Target, a DUF3224 domain-containing protein from Sphaerotilaceae: MSQAPHAGTAAPQRCSGAFKVSIQAPQMMPSPDGGPPQARRSLEKQYEGGLQGRSLGEMLAAGHPQQGEAAYVALESFQGTLQGRAGGFALAHLGLMHAGRQDLRIALVPGSGTGALQGITGELTLRIEGGVHHYELVYTLPAAVDATPH

Starting minibinder: MRFLYESARALYEAARNGEEVTEEEIARFDNQLQFLYNFAALPEKTLVALDYYFRRGVRGLARGDRERAVFYFRRLYRLARRVYREAEREARR

A model of the two together, with the target as the first chain:
């Protein structure tokens, strides 16, 4: 019964872990005369912990990161498991830096979930310490997908 | 790189002078370091060294060990200054 009052309402879940990342050298992108330069960098991640699997993505960047004035956007496509559930999803990044202060948001792309992860939504946060890239994913899966209440 | 050098200097001078190193100052440097990691804006070995000195200095503060905090924040400051000076030389080419 798709009309159940709590269908699609599930409590947020959390997982954490680490990843290794490889980022290719920047490739300059076309820009109009007088426009600021921008670059593309391919990336690959190997996730461990609550996420286990691999992602491939592209990062687009502009500005002067060594001067503290820059931005990047990225998309990455993940395939693997989330706490044992097999599937995939995409993540979208927006990172802004102004006056040396960063604001970064990473979200699950709505509608991008596959396999056991269909309907996933949420956000991912990063924290790098000692050269280790830590993450936390806060996510929701539709209750009707994974639940059989009786 | 001036933002990183200035932020590192602030941590070092506050600790050296016996002043309170504020949570805002700690958070500022931490945020700057996260940014530089995310952009791969410096060689990884340099980022790891900055991170190491920063975290050791903060740990010293948390333990009430000002001498250790000053020791590591001095190293942080000197490394950040070197990175800044190298960036200035590259900009003149």
């Amino acid at each position: 019964m798709s009309q159940a009052p709590h269908a699609g309402t599930a409590a947020p879940q959390r997982c954490s872990g680490a990843f290794k990342v490889s980022i290719q050298a920047p490739q300059m992108m076309p820009s109009p005369d007088g426009g600021p330069p921008q670059a593309r960098r391919s990336l690959e991640k190997q996730y461990e912990g609550g996420l286990q699997g691999r992602s491939l993505g592209e990062m687009l960047a502009a500005g002067h990161p060594q001067q503290g004035e820059a931005a990047y956007v990225a998309l990455e496509s993940f395939q693997g498991t989330l706490q044992g559930r097999a599937g995939g999803f995409a993540l979208a990044h927006l990172g802004l830096m102004h006056a040396g202060r960063q604001d970064l948001r990473i979200a699950l792309v709505p509608g991008s979930g596959t396999g056991a992860l269909q309907g996933i939504t949420g956000e991912l946060t990063l924290r790098i310490e000692g050269g280790v890239h830590h993450y936390e994913l806060v996510y929701t899966l539709p209750a009707a997908v994974d639940a059989t209440p009786h | 790189m001036r933002f990183l050098y200035e932020s590192a200097r602030a941590l070092y001078e506050a600790a050296r002078n016996g002043e309170e190193v504020t949570e805002e100052e700690i958070a500022r440097f931490d945020n700057q370091l996260q940014f530089l990691y995310n952009f791969a804006a410096l060689p990884e070995k340099t980022l790891v060294a900055l991170d190491y000195y920063f975290r050791r200095g903060v740990r010293g503060l948390a333990r009430g060990d000002r001498e250790r905090a000053v020791f590591y924040f001095r190293r942080l400051y000197r490394l950040a200054r070197r990175v800044y000076r190298e960036a200035e030389r590259e900009a003149r080419r």

The binder's second helix lies against target strands bearing Met59, Tyr72, Met97, Gln102 and Ile128, near Arg101 and Arg127. Its N-terminus meets the target's Pro65–Gly68 loop, and its third helix reaches target Glu129 and Gly130. All structures and outcomes here come from computation, not measurement. Each trial mutates the best design so far and is compared with it.

## Trial 1

Binder Met1 packs against target Gln66 and shares a backbone hydrogen bond with it; binder Glu44 grazes target Gly131. Do Met1Gln and Glu44Gln weaken or strengthen the grip?

Prediction: Neither; it is essentially unchanged, and the starting design stays. Gln1 only brushes target Gln67, while Gln44 still grazes Gly131. Neither original side chain seems essential.

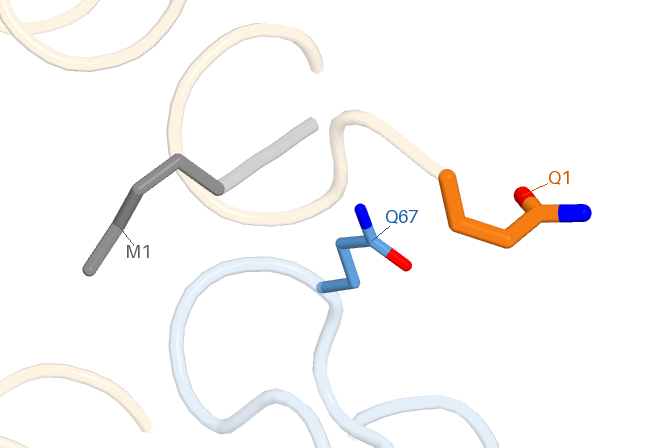
Met1Gln near target Gln67, with the old binder overlaid on the new pose, the old side chain gray, the new orange and the target blue. Throughout, dashed lines are the polar contacts of just the one model drawn; only those that persist from model to model count as bonds in the text.

## Trial 2

Binder Phe39 rests on target Met59, Ala61, Pro65 and Ala70–Tyr72. Does Phe39Leu with Glu44Arg raise binding?

Prediction: It doesn't; binding is flat, and neither is kept. Leu39 retains target Met59, Pro65 and Tyr72, and Arg44 hydrogen-bonds to the target's Gly131 backbone. This hydrophobic patch apparently does not require a ring.

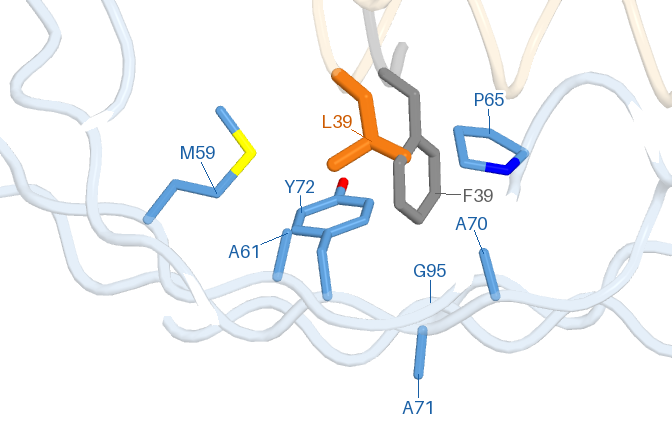
Phe39Leu with target Met59, Ala61, Pro65 and Tyr72.

## Trial 3

Binder Phe35 touches target Pro65, Met97 and Gln102, beside the patch covered by binder Phe39. Does the Phe35Tyr, Phe39Met variant gain or lose affinity?

Prediction: It gains affinity, and both mutations are carried forward. Tyr35 keeps the packing and adds a hydrogen bond to the target's Pro65 backbone. Met39 lies on target Met59 and Tyr72, and binder Asn38 now hydrogen-bonds to Tyr72. The added hydroxyl and the flexible methionine could each contribute.

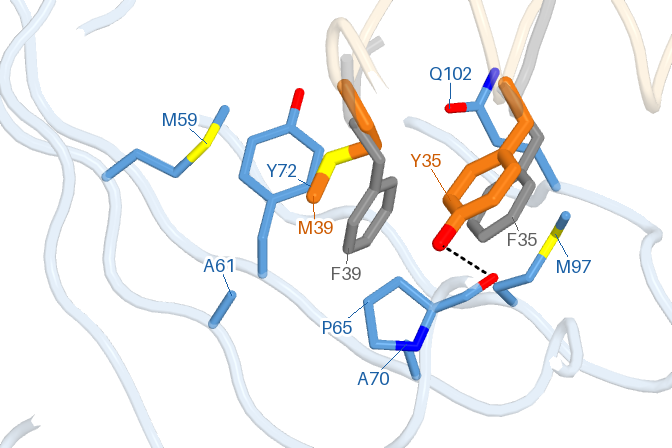
Phe35Tyr and Phe39Met among target Met59, Pro65, Tyr72, Met97 and Gln102.

## Trial 4

Binder Glu44 and Val48, on the third helix, both skim target Gly131. Do Glu44Arg and Val48Met tighten or loosen the hold?

Prediction: They loosen it and are dropped. Arg44 still only skims Gly131, and Met48 finds no lasting partner. Since Arg44 appeared in a neutral pair earlier, Met48 is the likelier cause, though the contacts explain little.

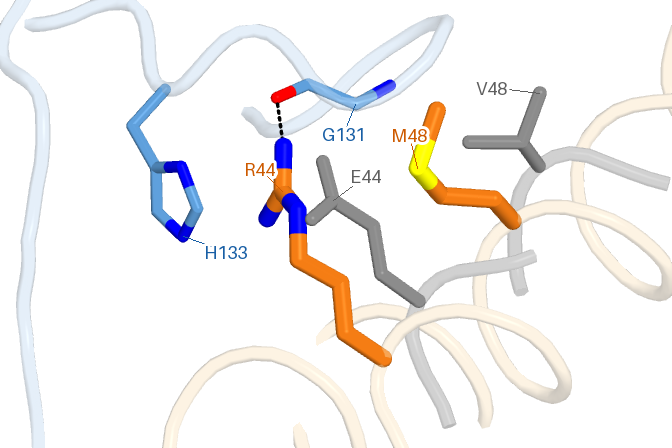
Glu44Arg and Val48Met near target Gly131 and His133.

## Trial 5

Binder Asn31 touches target Arg101 and hydrogen-bonds to the target's Gln102 backbone; binder Met1 sits on target Gln66. Does Met1Tyr with Asn31His increase binding?

Prediction: It doesn't; it lowers it, so both are discarded. The new residues reproduce the old contacts, leaving the decline without a clear structural explanation.

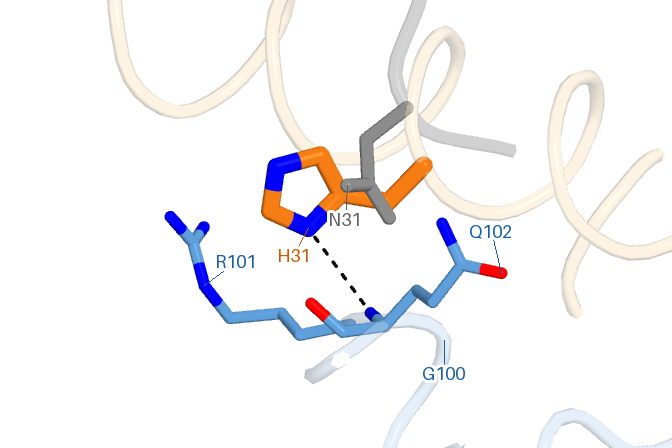
Asn31His beside target Gly100, Arg101 and Gln102.

## Trial 6

Binder Ala27 has no consistent target contact, and binder Asn31, a helical turn away, lies against target Arg101 and Gln102. Is affinity gained or lost with Ala27Ser and Asn31Asp?

Prediction: It is gained, and both are kept. Asp31 preserves the hydrogen bond to the Gln102 backbone and adds a salt bridge to Arg101, which Ser27 brushes. Charge pairing is the probable reason, although the binder's N-terminus also rearranges.

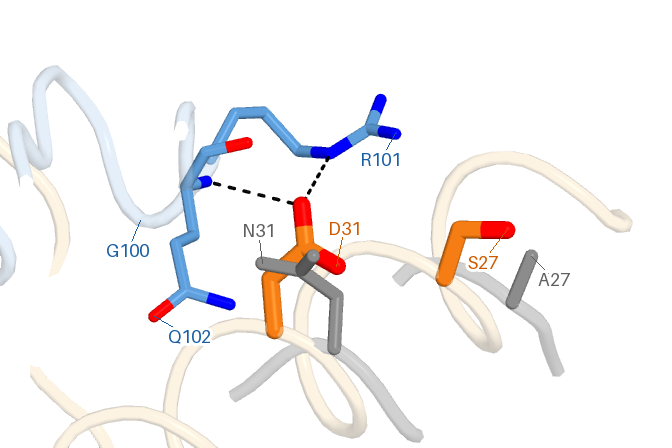
Ala27Ser and Asn31Asp beside target Arg101 and Gln102.

## Trial 7

Binder Met1 now contacts target Gln67 and Glu69, and binder Leu42 leans on target Gln66. Do Met1Trp and Leu42Phe weaken or strengthen the grip?

Prediction: They weaken it, and neither is retained. Both new residues settle on Gln66, while binder Arg2 loses its backbone hydrogen bonds to target Gln67 and Gly68. Bulky rings may offer little against this polar loop.

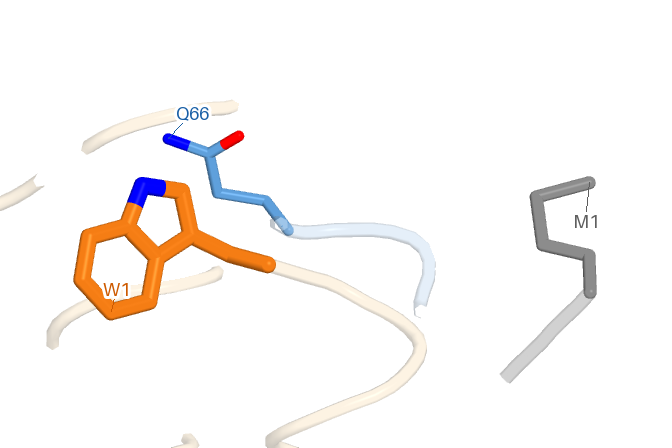
Met1Trp at target Gln66, with the old binder overlaid on the new pose.

## Trial 8

Binder Tyr37 packs on target Ile128 and hydrogen-bonds to the target's Gly131 backbone; binder Asn38 hydrogen-bonds to target Tyr72. Does Tyr37Leu with Asn38Leu raise binding?

Prediction: It doesn't; it lowers it sharply, and the pair is dropped. Leu37 touches Ile128 and Leu38 touches Tyr72, but both hydrogen bonds vanish. Covering polar target groups without supplying a partner may be costly.

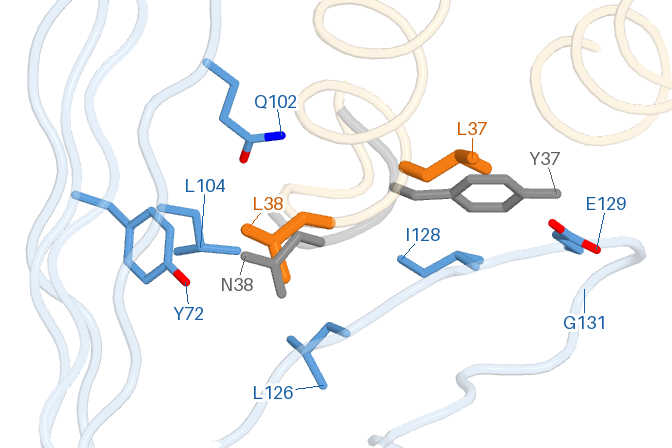
Tyr37Leu and Asn38Leu among target Tyr72, Gln102, Ile128 and Gly131.

## Trial 9

Binder Ser27 brushes target Arg101, with which binder Asp31 forms a salt bridge. Does the Ser27Arg, Asp31Ser variant gain or lose affinity?

Prediction: It loses a great deal and is set aside. Ser31 keeps the hydrogen bond to the target's Gln102 backbone, but the salt bridge disappears and Arg27 brings positive charge near Arg101. Both changes plausibly spoil the charge match.

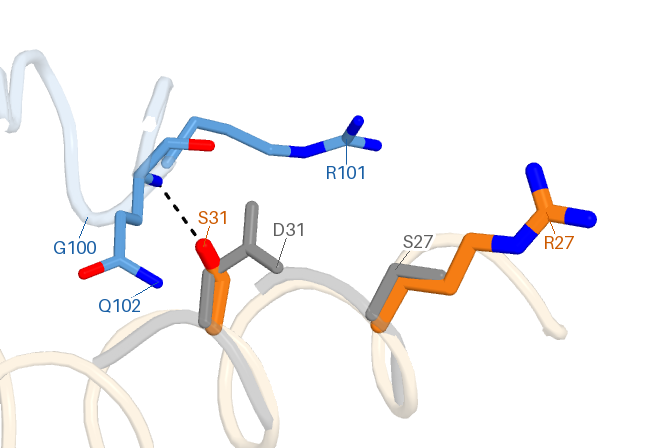
Ser27Arg and Asp31Ser beside target Arg101 and Gln102.

## Trial 10

Binder Tyr37 spans target Ile128 and Gly131, while binder Ala41, in a loop, just reaches target Gln66. Do Tyr37Ala and Ala41Leu loosen or tighten the hold?

Prediction: They tighten it, and both are carried forward. Ala37 gives up Gly131 but keeps Ile128, Leu41 packs against target Pro65, and the binder's N-terminal backbone bonds shift to Gln66. The new hydrophobic contact may supply the gain. Tyr37 looks dispensable, suggesting that losing Asn38 mattered more in trial 8.

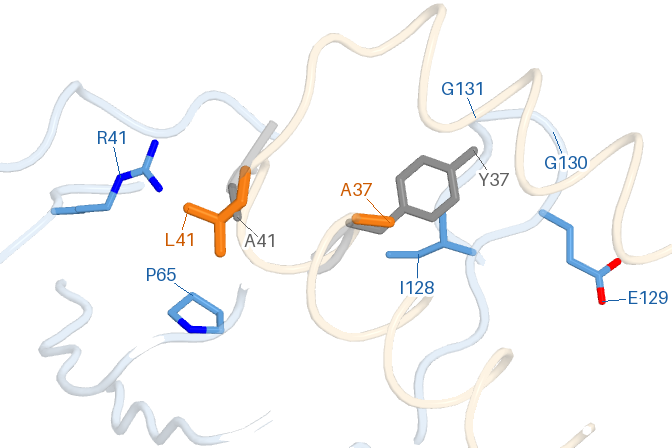
Tyr37Ala and Ala41Leu with target Pro65, Ile128 and Gly131.

## Trial 11

Binder Val48 lightly touches target Gly130 and Gly131, and binder Asp51 hydrogen-bonds to the Gly130 backbone. Does Val48Ile with Asp51Leu improve binding?

Prediction: It doesn't; binding falls, and neither is kept. Ile48 packs on the glycines and Leu51 on target Ile128, but the hydrogen bond goes, as does binder Arg55's contact with target Glu129. Extra packing apparently cannot replace these polar interactions.

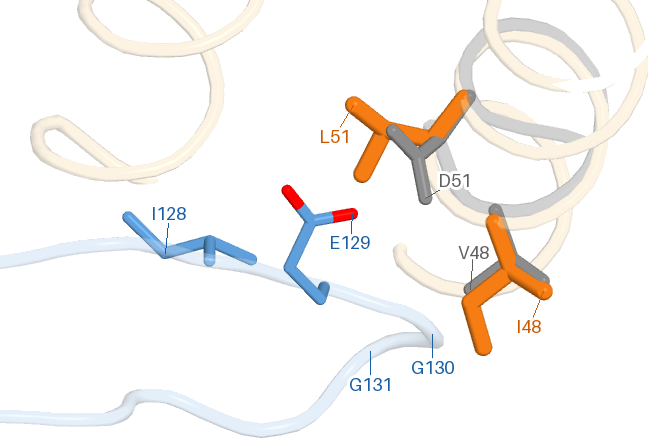
Val48Ile and Asp51Leu along target Ile128–Gly131.

## Trial 12

Binder Leu36 grazes target Pro65. Binder Met39 covers target Met59 and Tyr72, and its backbone hydrogen-bonds to target Arg41. Is affinity gained or lost with Leu36Asn and Met39Ala?

Prediction: Much is lost, and both are discarded. Asn36 has no stable target contact, Ala39 scarcely reaches those partners, and binder Asn38 loses its bond to Tyr72. Alanine is probably too small for the patch, though asparagine could also unsettle the helix.

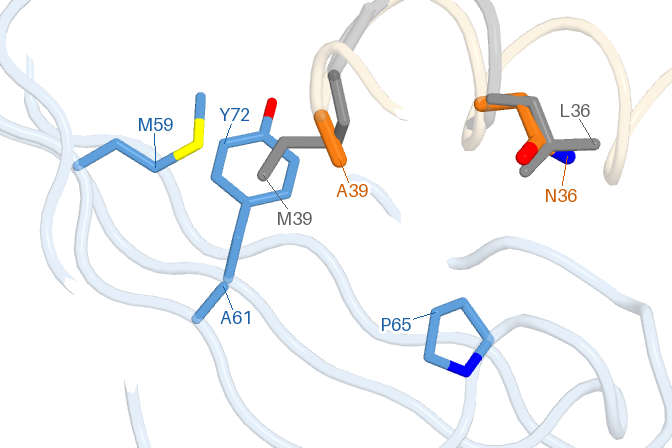
Leu36Asn and Met39Ala near target Met59, Pro65 and Tyr72.

## Trial 13

Binder Arg2 shares a backbone hydrogen bond with target Gln66, and binder Asp30 forms a salt bridge with target Arg127. Do Arg2Lys and Asp30Arg weaken or strengthen the grip?

Prediction: They weaken it and are dropped. Lys2 keeps the backbone bond, whereas Arg30 no longer engages the target. Reversing the charge opposite Arg127 is the likelier cause.

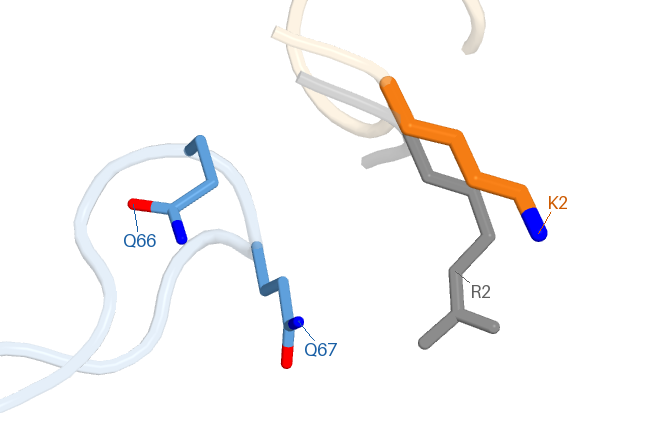
Arg2Lys beside target Gln66 and Gln67.

## Trial 14

Binder Arg55 lies against target Glu129, and binder Leu36 sits at the edge of target Pro65. Does Leu36Gln with Arg55Phe raise binding?

Prediction: It doesn't; it lowers it greatly, and neither is retained. Neither new residue holds a target contact. Phenylalanine probably suits the acidic Glu129 poorly. Both polar replacements of Leu36 also accompany large losses, hinting that this leucine supports the binder's own fold.

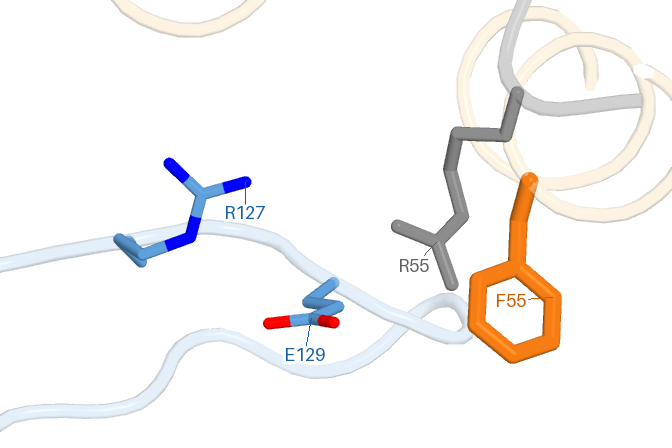
Arg55Phe near target Arg127 and Glu129.

## Trial 15

Binder Tyr35 packs among target Pro65, Ala70, Tyr72, Met97 and Gln102, and now hydrogen-bonds to the target's Ala71 backbone. Binder Ala37 touches target Ile128. Does the Tyr35Phe, Ala37Tyr variant gain or lose affinity?

Prediction: It loses affinity and is set aside. Tyr37 regains its bond to target Gly131, but Phe35 loses the Ala71 bond and contact with Tyr72 and Gln102. This fits a useful hydroxyl at position 35, although the returning bulk at 37 may also hurt.

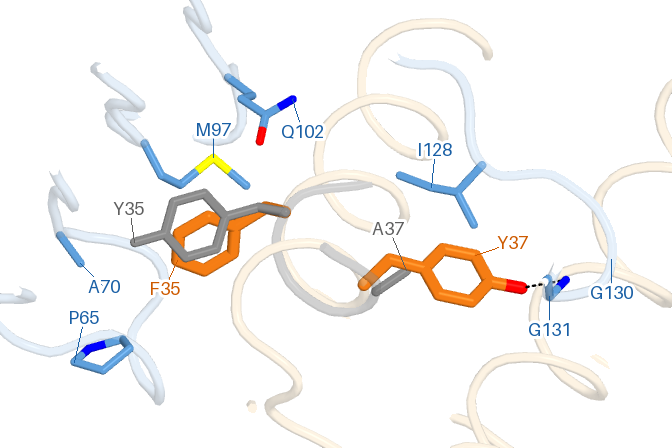
Tyr35Phe and Ala37Tyr with target Pro65, Ala70, Met97, Ile128 and Gly131.

## What the target wants

The best design overall comes from trial 10 and carries Ala27Ser, Asn31Asp, Phe35Tyr, Tyr37Ala, Phe39Met and Ala41Leu. It is predicted to bind far better than the start, with a confidently modelled interface.

Final binder: MRFLYESARALYEAARNGEEVTEEEISRFDDQLQYLANMALLPEKTLVALDYYFRRGVRGLARGDRERAVFYFRRLYRLARRVYREAEREARR

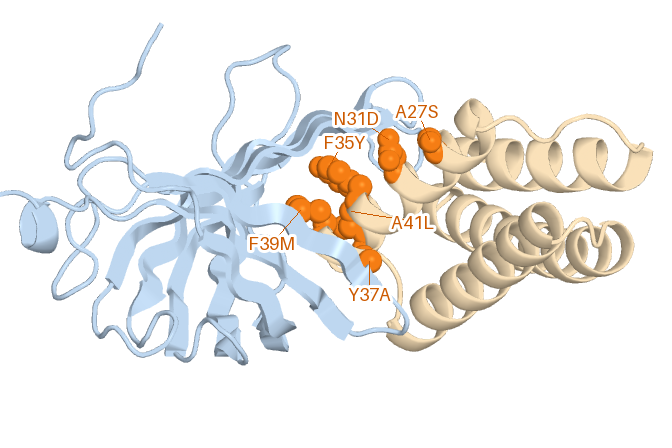
The final complex, with the target pale blue, the binder pale orange and the changed side chains as orange spheres.

Mutations came in pairs, so individual roles remain inferences. The predictions favor an interface carried by the binder's second helix: aspartates at 30 and 31 facing target Arg127 and Arg101, tyrosine at 35 to combine packing with a bond to the target backbone, and a polar Asn38 for target Tyr72. They favor a sizeable hydrophobic residue at 39, such as methionine, over target Met59 and Tyr72, and leucine at 41 against target Pro65. Position 37 can be small.

Binder Asp51 and Arg55 appear worth keeping beside the target's Glu129–Gly131 stretch. The predictions disfavor added positive charge near the target's arginines, hydrophobic replacements at binder positions 38, 51 and 55, polar ones at 36, alanine at 39, and bulky rings at position 1.